Client: The target is an IrrE N-terminal-like domain-containing protein from Bacillaceae, and the binder is a minibinder of 66 residues.
Target sequence: MTNYIKQRVKKLTKKFKTNNPYDLANLLNINVLEWNLHKDIMGFYKYEKKTKWIVLNGNSNEKEKYFTCSHELGHSVLHERFNTPHLRRDTMFSINKLEREANAFAIELMLPDDVWNEYLTNYRSLTDLERVTGIPQNLLIAKLNQME
Starting binder sequence: MLTLEELKQKRAEKMQEAVDEFNRKYDEAKKNGEGKEELYKIFDEFNKKLSEIQEEFQKEKKELLQ

Here is the predicted structure of the unmutated complex.
């Protein structure tokens, strides 16, 4: 099931020769904006009459924005017509299938298996991995558990 | 008659007003202990306002470029 998302990411990055979500958004004609949103909102993806927007919370640090941009790009690729906010993980909203897929997209974009293995060689703690990647620890734990 | 740059600035100002109202409503709802249904409703209202602002901008842009 997640293999489908890996293949979509691989096809996309091979076509455009980049895994940078800002570059990919630009090449896909997606408007990327930063607004000062409530601290619980990481960002969102919006589709309106063939116009695509990724809005990032300008109050987030650069690593968090990088992950959020990758996540919202996932919505643009996988869930073109959905407008669901990406909330901070400590919010009491349950994670639905679409959010899980967008998270998987972001993980595969930022950490394909060879990159992930390199990070595991160079870093010893989840705190360090979160710091350098901008990826929330719960998702890094999920990636670790998949590698069995 | 506004230039394209001035139309973009007008849109940005309206978007900022929408963001400010959203942030205020969201923060109030959180402080009142409202559940996820109310928070999603507040976001949905915000989303609709953004669509209205974008629609108005596209109409004005079309008239400018006629």
């Amino acid at each position: 099931m997640t293999n489908y998302i890996k293949q979509r990411v691989k096809k996309l990055t091979k076509k455009f020769k980049t895994n940078n979500p800002y570059d990919l958004a630009n090449l896909l004609n997606i408007n990327v904006l930063e607004w000062n949103l409530h601290k619980d909102i990481m960002g969102f993806y919006k589709y309106e009459k063939k116009t695509k927007w990724i809005v990032l919370n300008g109050n987030s640090n650069e690593k968090e924005k990088y992950f959020t941009c990758s996540h919202e790009l996932g919505h643009s690729v996988l869930h073109e017509r959905f407008n669901t906010p990406h909330l901070r993980r400590d919010t009491m909203f349950s994670i639905n299938k679409l959010e899980r897929e967008a998270n998987a997209f972001a993980i595969e974009l930022m950490l394909p298996d060879d990159v992930w293995n390199e990070y595991l060689t160079n870093y010893r703690s989840l705190t360090d991995l979160e710091r350098v990647t901008g990826i929330p620890q719960n998702l890094l734990i999920a990636k670790l558990n998949q590698m069995e | 008659m506004l230039t394209l740059e001035e139309l973009k600035q007008k849109r940005a100002e309206k978007m900022q007003e929408a963001v400010d109202e959203f942030n205020r409503k969201y923060d109030e709802a959180k402080k009142n202990g409202e559940g996820k249904e109310e928070l999603y409703k507040i976001f949905d209202e915000f989303n609709k306002k953004l669509s209205e602002i974008q629609e108005e901008f596209q109409k004005e842009k079309k008239e400018l470029l006629q």
Where on the target does this binder sit, and what holds it there?

Consultant: Two binder helices lie across a mostly greasy patch of the target, formed by W35, L37, F44, I41 and P85, with F93 at one edge. Charged target residues surround it: D40, K46, E48 and K49. From helix 1, the binder's M15 and V19 pack on W35, F22 on I41, and Y26 on H38, D40 and I41. N23 hydrogen-bonds to the target backbone at N36 and H38, while K30 forms a salt bridge with D40. From helix 2, F43, F46 and L50 cover the hydrophobic center, Y40 rests on P85, and N47 and S51 hydrogen-bond to K46. E55 pairs with K49 but sits close to the like-charged E48. All of this is computed: the structures and the verdicts on binding both come from models of the two proteins together, and nothing has been measured.

Client: Step 1 combines M15→Q, F22→E and Y26→E on helix 1 with F43→M on helix 2. What happens?

Consultant: Predicted affinity is much lower, so the baseline stays as it was. In the baseline these four side chains cover W35, I41, H38, D40, F44 and P85 on the target. With all four replaced, the model no longer settles on a dependable placement, so no new contacts can be read. A likely reason is that three of the changes put polar or charged groups against a hydrophobic surface, though the step can't say which one matters most.

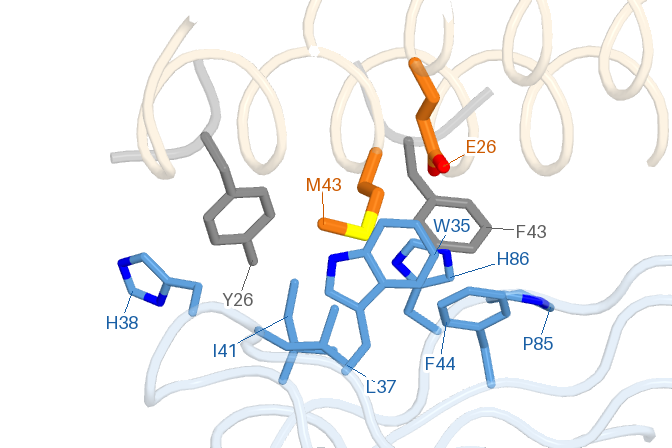
F43→M and Y26→E near target residues W35, L37, H38, I41, F44, P85 and H86, with the old side chains gray, the new ones orange and the target blue. The close-ups each come from a single predicted structure, whose polar contacts are dashed; only those that persist from model to model count as bonds in the text.

Client: Step 2 is a single substitution, T3→S, in the loop before helix 1. Does it matter?

Consultant: Computed binding is essentially unchanged, and the baseline keeps T3. Neither the threonine nor the serine has a lasting contact with the target. Both are small and polar, so a neutral result is what one would expect from a position away from the interface.

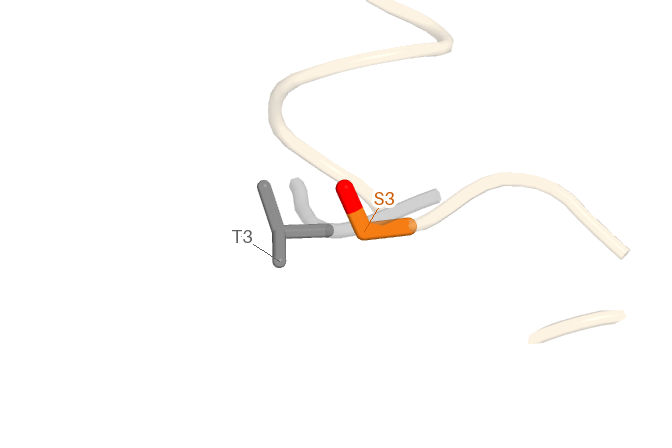
T3→S in the binder's first loop, with no target residue close enough to be drawn.

Client: Step 3 goes back to helix 1 with Y26→N alone. How does it fare?

Consultant: It is predicted to bind far more weakly and is not carried forward. The baseline's tyrosine packs on H38, D40 and I41 of the target; with asparagine there, the modelled complex loses its reliable pose. Asparagine is smaller and has no aromatic ring, which probably leaves that part of the target poorly covered. Because this is the only change, the loss belongs to position 26.

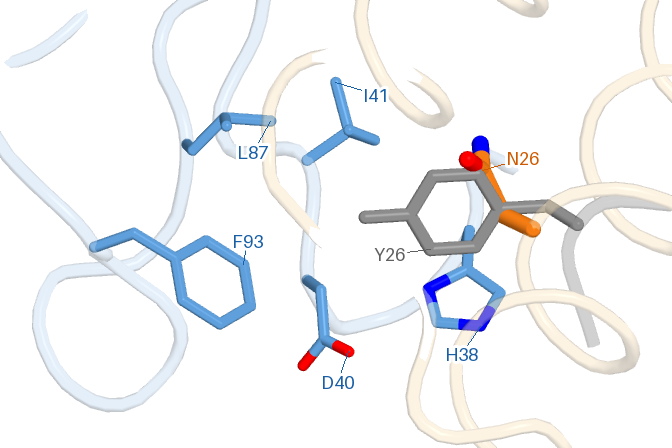
Y26→N near target residues H38, D40, I41, L87 and F93.

Client: Step 4 joins R11→Q on helix 1 with L39→I, Y40→F and L50→K on helix 2. What is the verdict?

Consultant: The modelled interface deteriorates badly, and the baseline stands. Before the change, L50 packs on the target's W35, F44 and K46, Y40 packs on P85, R11 only grazes W53, and L39 has no stable contact. Afterward, none of the four can be placed with confidence. L50→K is the plainest suspect, since it puts a positive charge beside two aromatic residues and the target's own lysine, but the step doesn't isolate it.

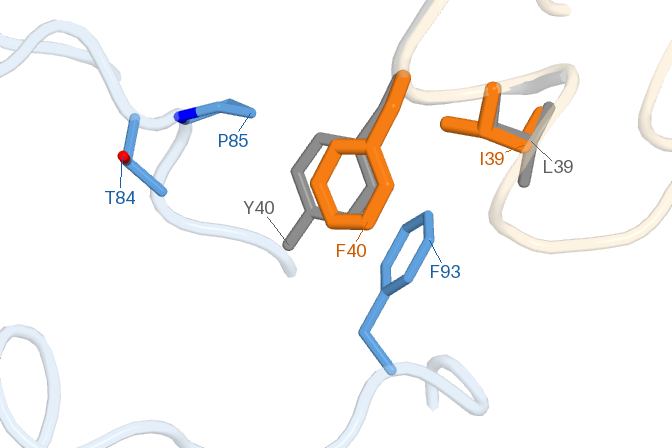
Y40→F and L39→I laid onto the earlier design's pose, near target residues T84, P85 and F93.

Client: Step 5 makes V19→E and F22→I on helix 1, and F43→M and E55→D on helix 2. Better or worse?

Consultant: Much worse, by prediction, and the baseline is kept. V19 had packed on W35, F22 on I41, and F43 on F44 and P85, while E55 paired with K49. None of those contacts can be relied on in the new model. V19→E places a charge where a hydrophobic side chain met a tryptophan, and two aromatic rings are lost as well. Any of these could contribute, and the blame can't be divided.

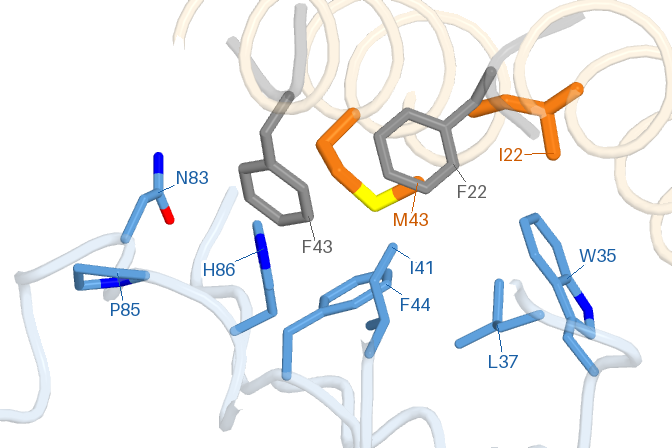
F43→M and F22→I near target residues W35, L37, I41, F44, N83, P85 and H86.

Client: Step 6 tries Y26→R. Arginine is long and positively charged, and the target has an aspartate, D40, nearby. Does that help?

Consultant: No, it is predicted to weaken binding severely, and Y26 stays in the baseline. The tyrosine's packing on H38, D40 and I41 gives way to a model without a trustworthy pose. A charge opposite to that of D40 evidently doesn't make up for the lost aromatic ring, at least in this setting. Asparagine failed here too, which fits the same reading.

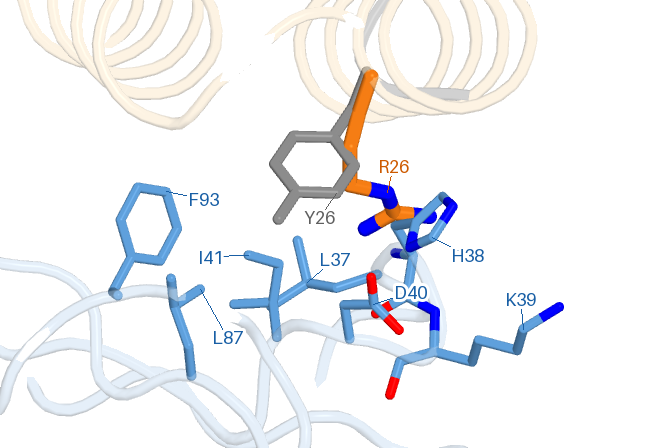
Y26→R laid onto the earlier design's pose, near target residues L37, H38, K39, D40, I41, L87 and F93.

Client: Step 7 is R11→M, near the start of helix 1. What does it do?

Consultant: Computed binding goes down, clearly but not drastically, so R11 remains. The arginine makes only a marginal contact with the target's W53, and the methionine has no stable contact at all. So slight a contact hardly accounts for the drop, and the model doesn't show another cause.

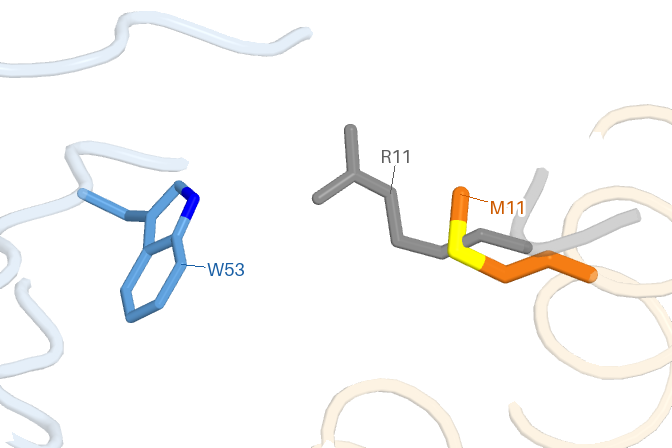
R11→M near target residue W53.

Client: Step 8 is F46→L in the middle of helix 2, one hydrophobic residue for another. Is it tolerated?

Consultant: It isn't: predicted affinity falls a long way, and F46 is retained. The phenylalanine packs on W35, L37 and F44, the heart of the greasy patch. Leucine keeps the hydrophobic character but is smaller and not aromatic, and the pose becomes unreliable. The inference is that this spot needs the full bulk of the ring, not just any oily side chain.

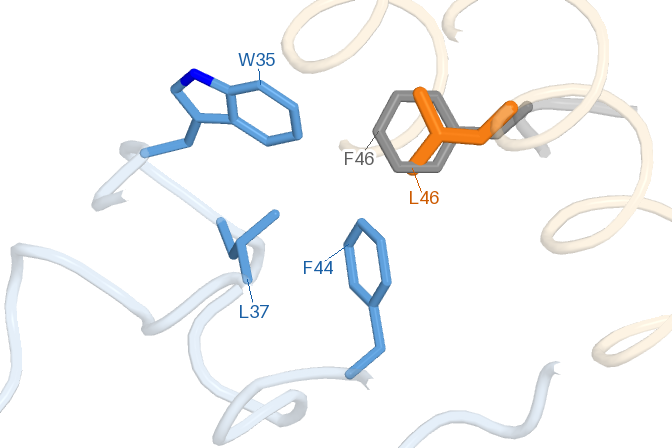
F46→L near target residues W35, L37 and F44.

Client: Step 9 is F43→H, also on helix 2. Histidine keeps a ring. Is that enough?

Consultant: Apparently not, as the design is predicted to bind much more weakly and the baseline doesn't move. F43 packs on the target's F44 and P85, and those contacts can't be confirmed once histidine takes its place. Histidine is aromatic but more polar, which probably suits this hydrophobic contact poorly.

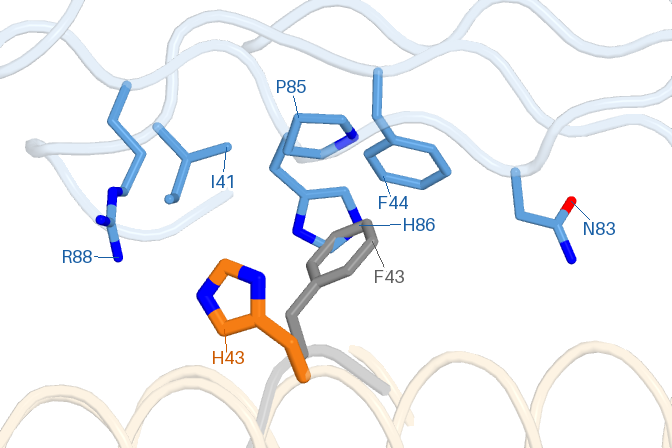
F43→H near target residues I41, F44, N83, P85, H86 and R88.

Client: Step 10 combines N23→K and K30→F on helix 1 with N47→H and L50→Q on helix 2. How does that come out?

Consultant: The modelled interface worsens greatly, and nothing is carried forward. The step removes several things at once: N23's hydrogen bonds to the backbone of N36 and H38, K30's salt bridge with D40, N47's hydrogen bond to K46, and L50's packing on W35, F44 and K46. No confident replacement contacts appear. Losing polar partners and a hydrophobic anchor together is a plausible cause, but their shares are unknown.

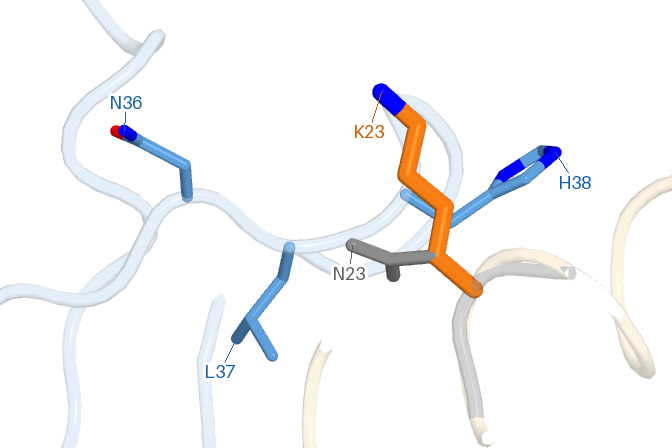
N23→K laid onto the earlier design's pose, near target residues N36, L37 and H38.

Client: Step 11 is N47→D on helix 2, a change of almost nothing but charge. What follows?

Consultant: It is predicted to bind more tightly, and D47 joins the baseline. N47 hydrogen-bonds to the target's K46 and packs on it. D47 keeps the hydrogen bond made by the binder's backbone, adds a salt bridge with K46 and gains a hydrogen bond to N83. Y40's packing on P85 drops out of the model, yet the balance is favorable. The likely reason is simple: a negative side chain suits a lysine better than a neutral one.

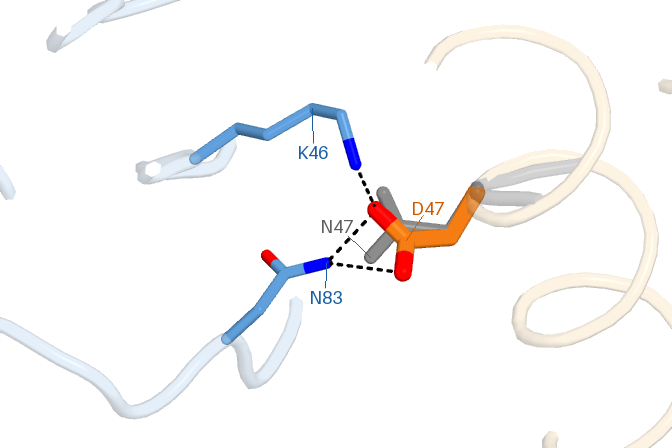
N47→D near target residues K46 and N83.

Client: Step 12 builds on that with M15→W on helix 1. Does the larger side chain fit?

Consultant: It does, and computed binding goes up again, so W15 becomes part of the baseline. Where M15 packs on W35 alone, W15 packs on both L33 and W35 of the target. A broad aromatic side chain probably covers more of this hydrophobic surface than a slim methionine.

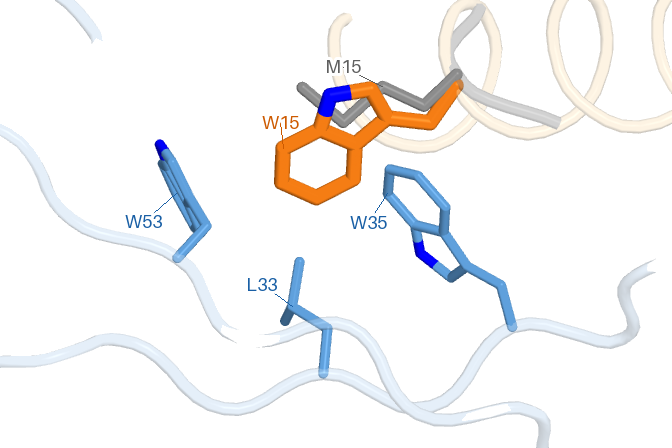
M15→W near target residues L33, W35 and W53.

Client: Step 13 places a proline in helix 1, D27→P. What does the model make of it?

Consultant: Predicted affinity is lower, and D27 stays. The local contacts don't explain this well: position 27 still packs on the target's H38, and Y26 even gains a hydrogen bond to D40 while losing its packing on I41. Proline is known to fit poorly inside helices, so strain in helix 1 is a reasonable guess, though only a guess.

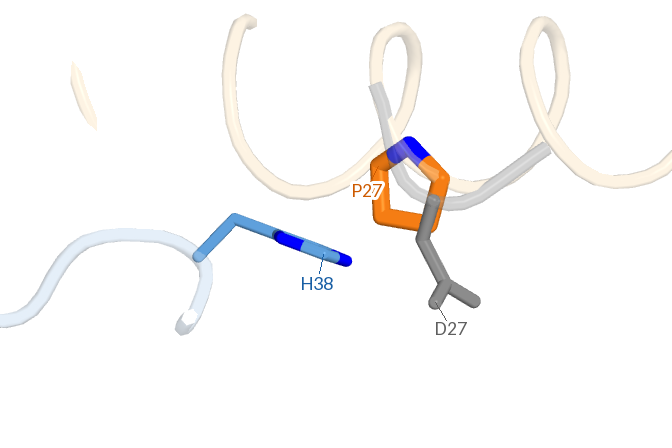
D27→P near target residue H38.

Client: Step 14 is S51→T on helix 2, which adds one methyl group. Any effect?

Consultant: Next to none in the predictions, so the baseline keeps S51. In the current model S51 hydrogen-bonds to K46 and E48 of the target. T51 keeps the bond to K46 but only packs on E48, and Q54 loses its contact with W53. The two side chains are alike in size and polarity, and these small shifts seem to make no real difference.

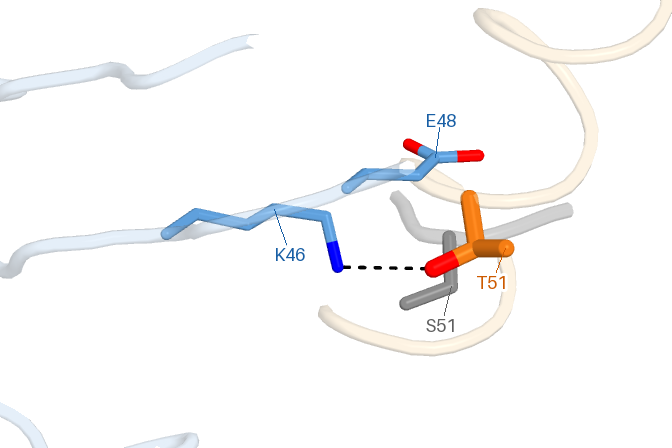
S51→T near target residues K46 and E48.

Client: Step 15 takes four substitutions together: D20→N, Y26→W and K30→R on helix 1, and E55→R on helix 2. Where does it land?

Consultant: The modelled interface improves, and all four are carried forward. W26 packs on H38, D40, I41 and L87 and hydrogen-bonds to D40, a wider reach than Y26 had. R30 keeps the salt bridge with D40. R55 still packs on K49 and now forms a salt bridge with E48, where a glutamate would have met like charge. N20, like D20, has no stable contact. The larger aromatic at 26 and the reversed charge at 55 are both plausible contributors, but the gain belongs to the set.

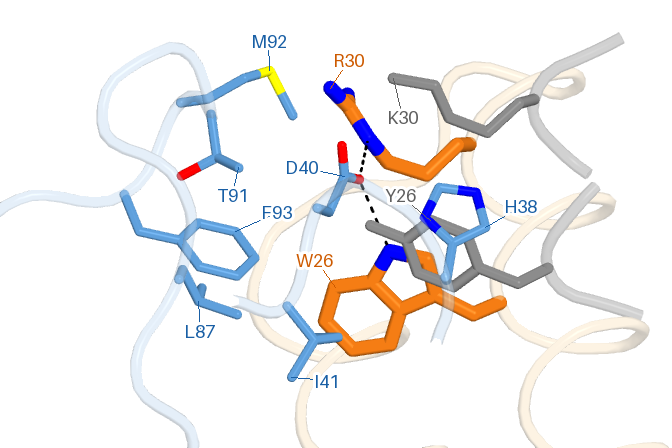
Y26→W and K30→R near target residues H38, D40, I41, L87, T91, M92 and F93.

Client: Step 16 returns to position 27 with D27→V. Is the aspartate needed?

Consultant: Seemingly not: the prediction is about level with the baseline, which keeps D27. The aspartate hydrogen-bonds to the target's H38 and packs on it, whereas valine scarcely reaches it, and N23 also loses its packing there. Since the prediction hardly moves, that hydrogen bond probably contributes little.

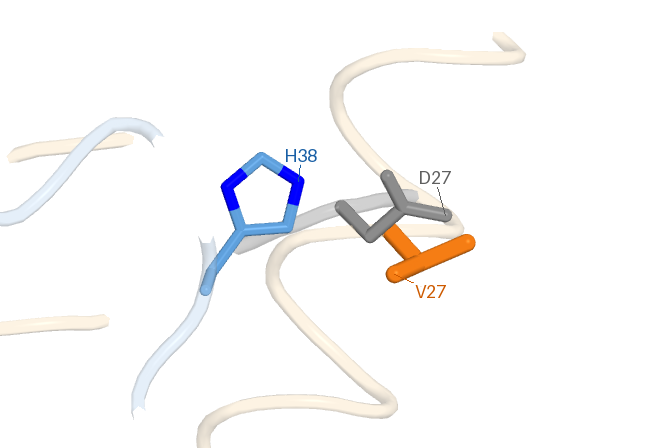
D27→V near target residue H38.

Client: Step 17 is E34→K, in the loop between the helices. What does reversing that charge do?

Consultant: Computed binding holds steady, and E34 stays. Neither side chain has a lasting contact with the target, so even a full change of charge has little to act on.

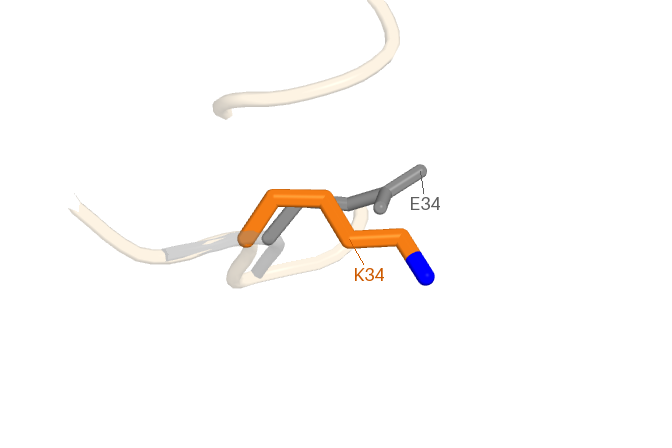
E34→K in the loop between the helices, with no target residue close enough to be drawn.

Client: Which design is the overall best, and how does it compare with the start?

Consultant: It is the baseline from step 15, which carries N47→D, M15→W, D20→N, Y26→W, K30→R and E55→R. It is predicted to bind far more tightly than the starting design, and its modelled interface is a confident one.
Final binder sequence: MLTLEELKQKRAEKWQEAVNEFNRKWDEARKNGEGKEELYKIFDEFDKKLSEIQREFQKEKKELLQ

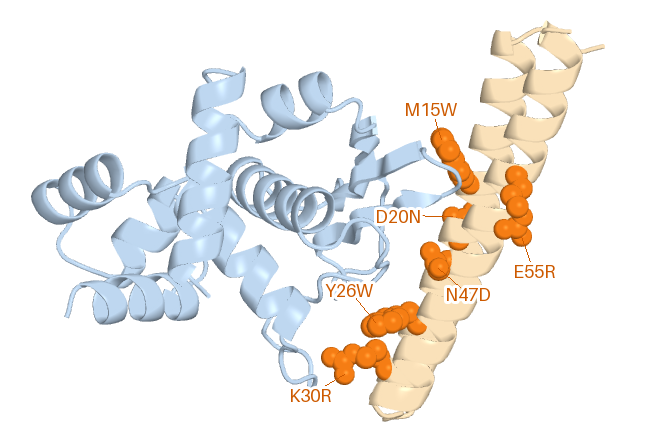
The whole final complex, with the target pale blue, the binder pale orange and the side chains that differ from the start as orange spheres.

Client: What does this target want from a binder?

Consultant: The predictions favor a hydrophobic, largely aromatic core. On helix 2, F46 should stay phenylalanine, since even leucine fails against W35, L37 and F44. F43 also looks best as it is: histidine alone fails, and methionine appears only in failed combinations. L50, V19 and F22 seem to want hydrophobic side chains too, but their replacements were only ever tested in groups. On helix 1, position 15 favors tryptophan over L33 and W35. Position 26 wants a large aromatic; asparagine and arginine each fail alone, and tryptophan does well as part of a set.

Around that core, charge should oppose charge. An acid at 47 suits K46, a base at 30 suits D40, and arginine at 55 can pair with E48, though the evidence for 30 and 55 comes from combinations. N23's hydrogen bonds to the target backbone are worth keeping, with the same caution.

What to avoid is polar or charged side chains against the greasy patch, smaller stand-ins for its key rings, and proline at 27. R11 is better left alone, for reasons the contacts don't show. Positions 3 and 34 tolerate the changes tried, so they offer little to gain.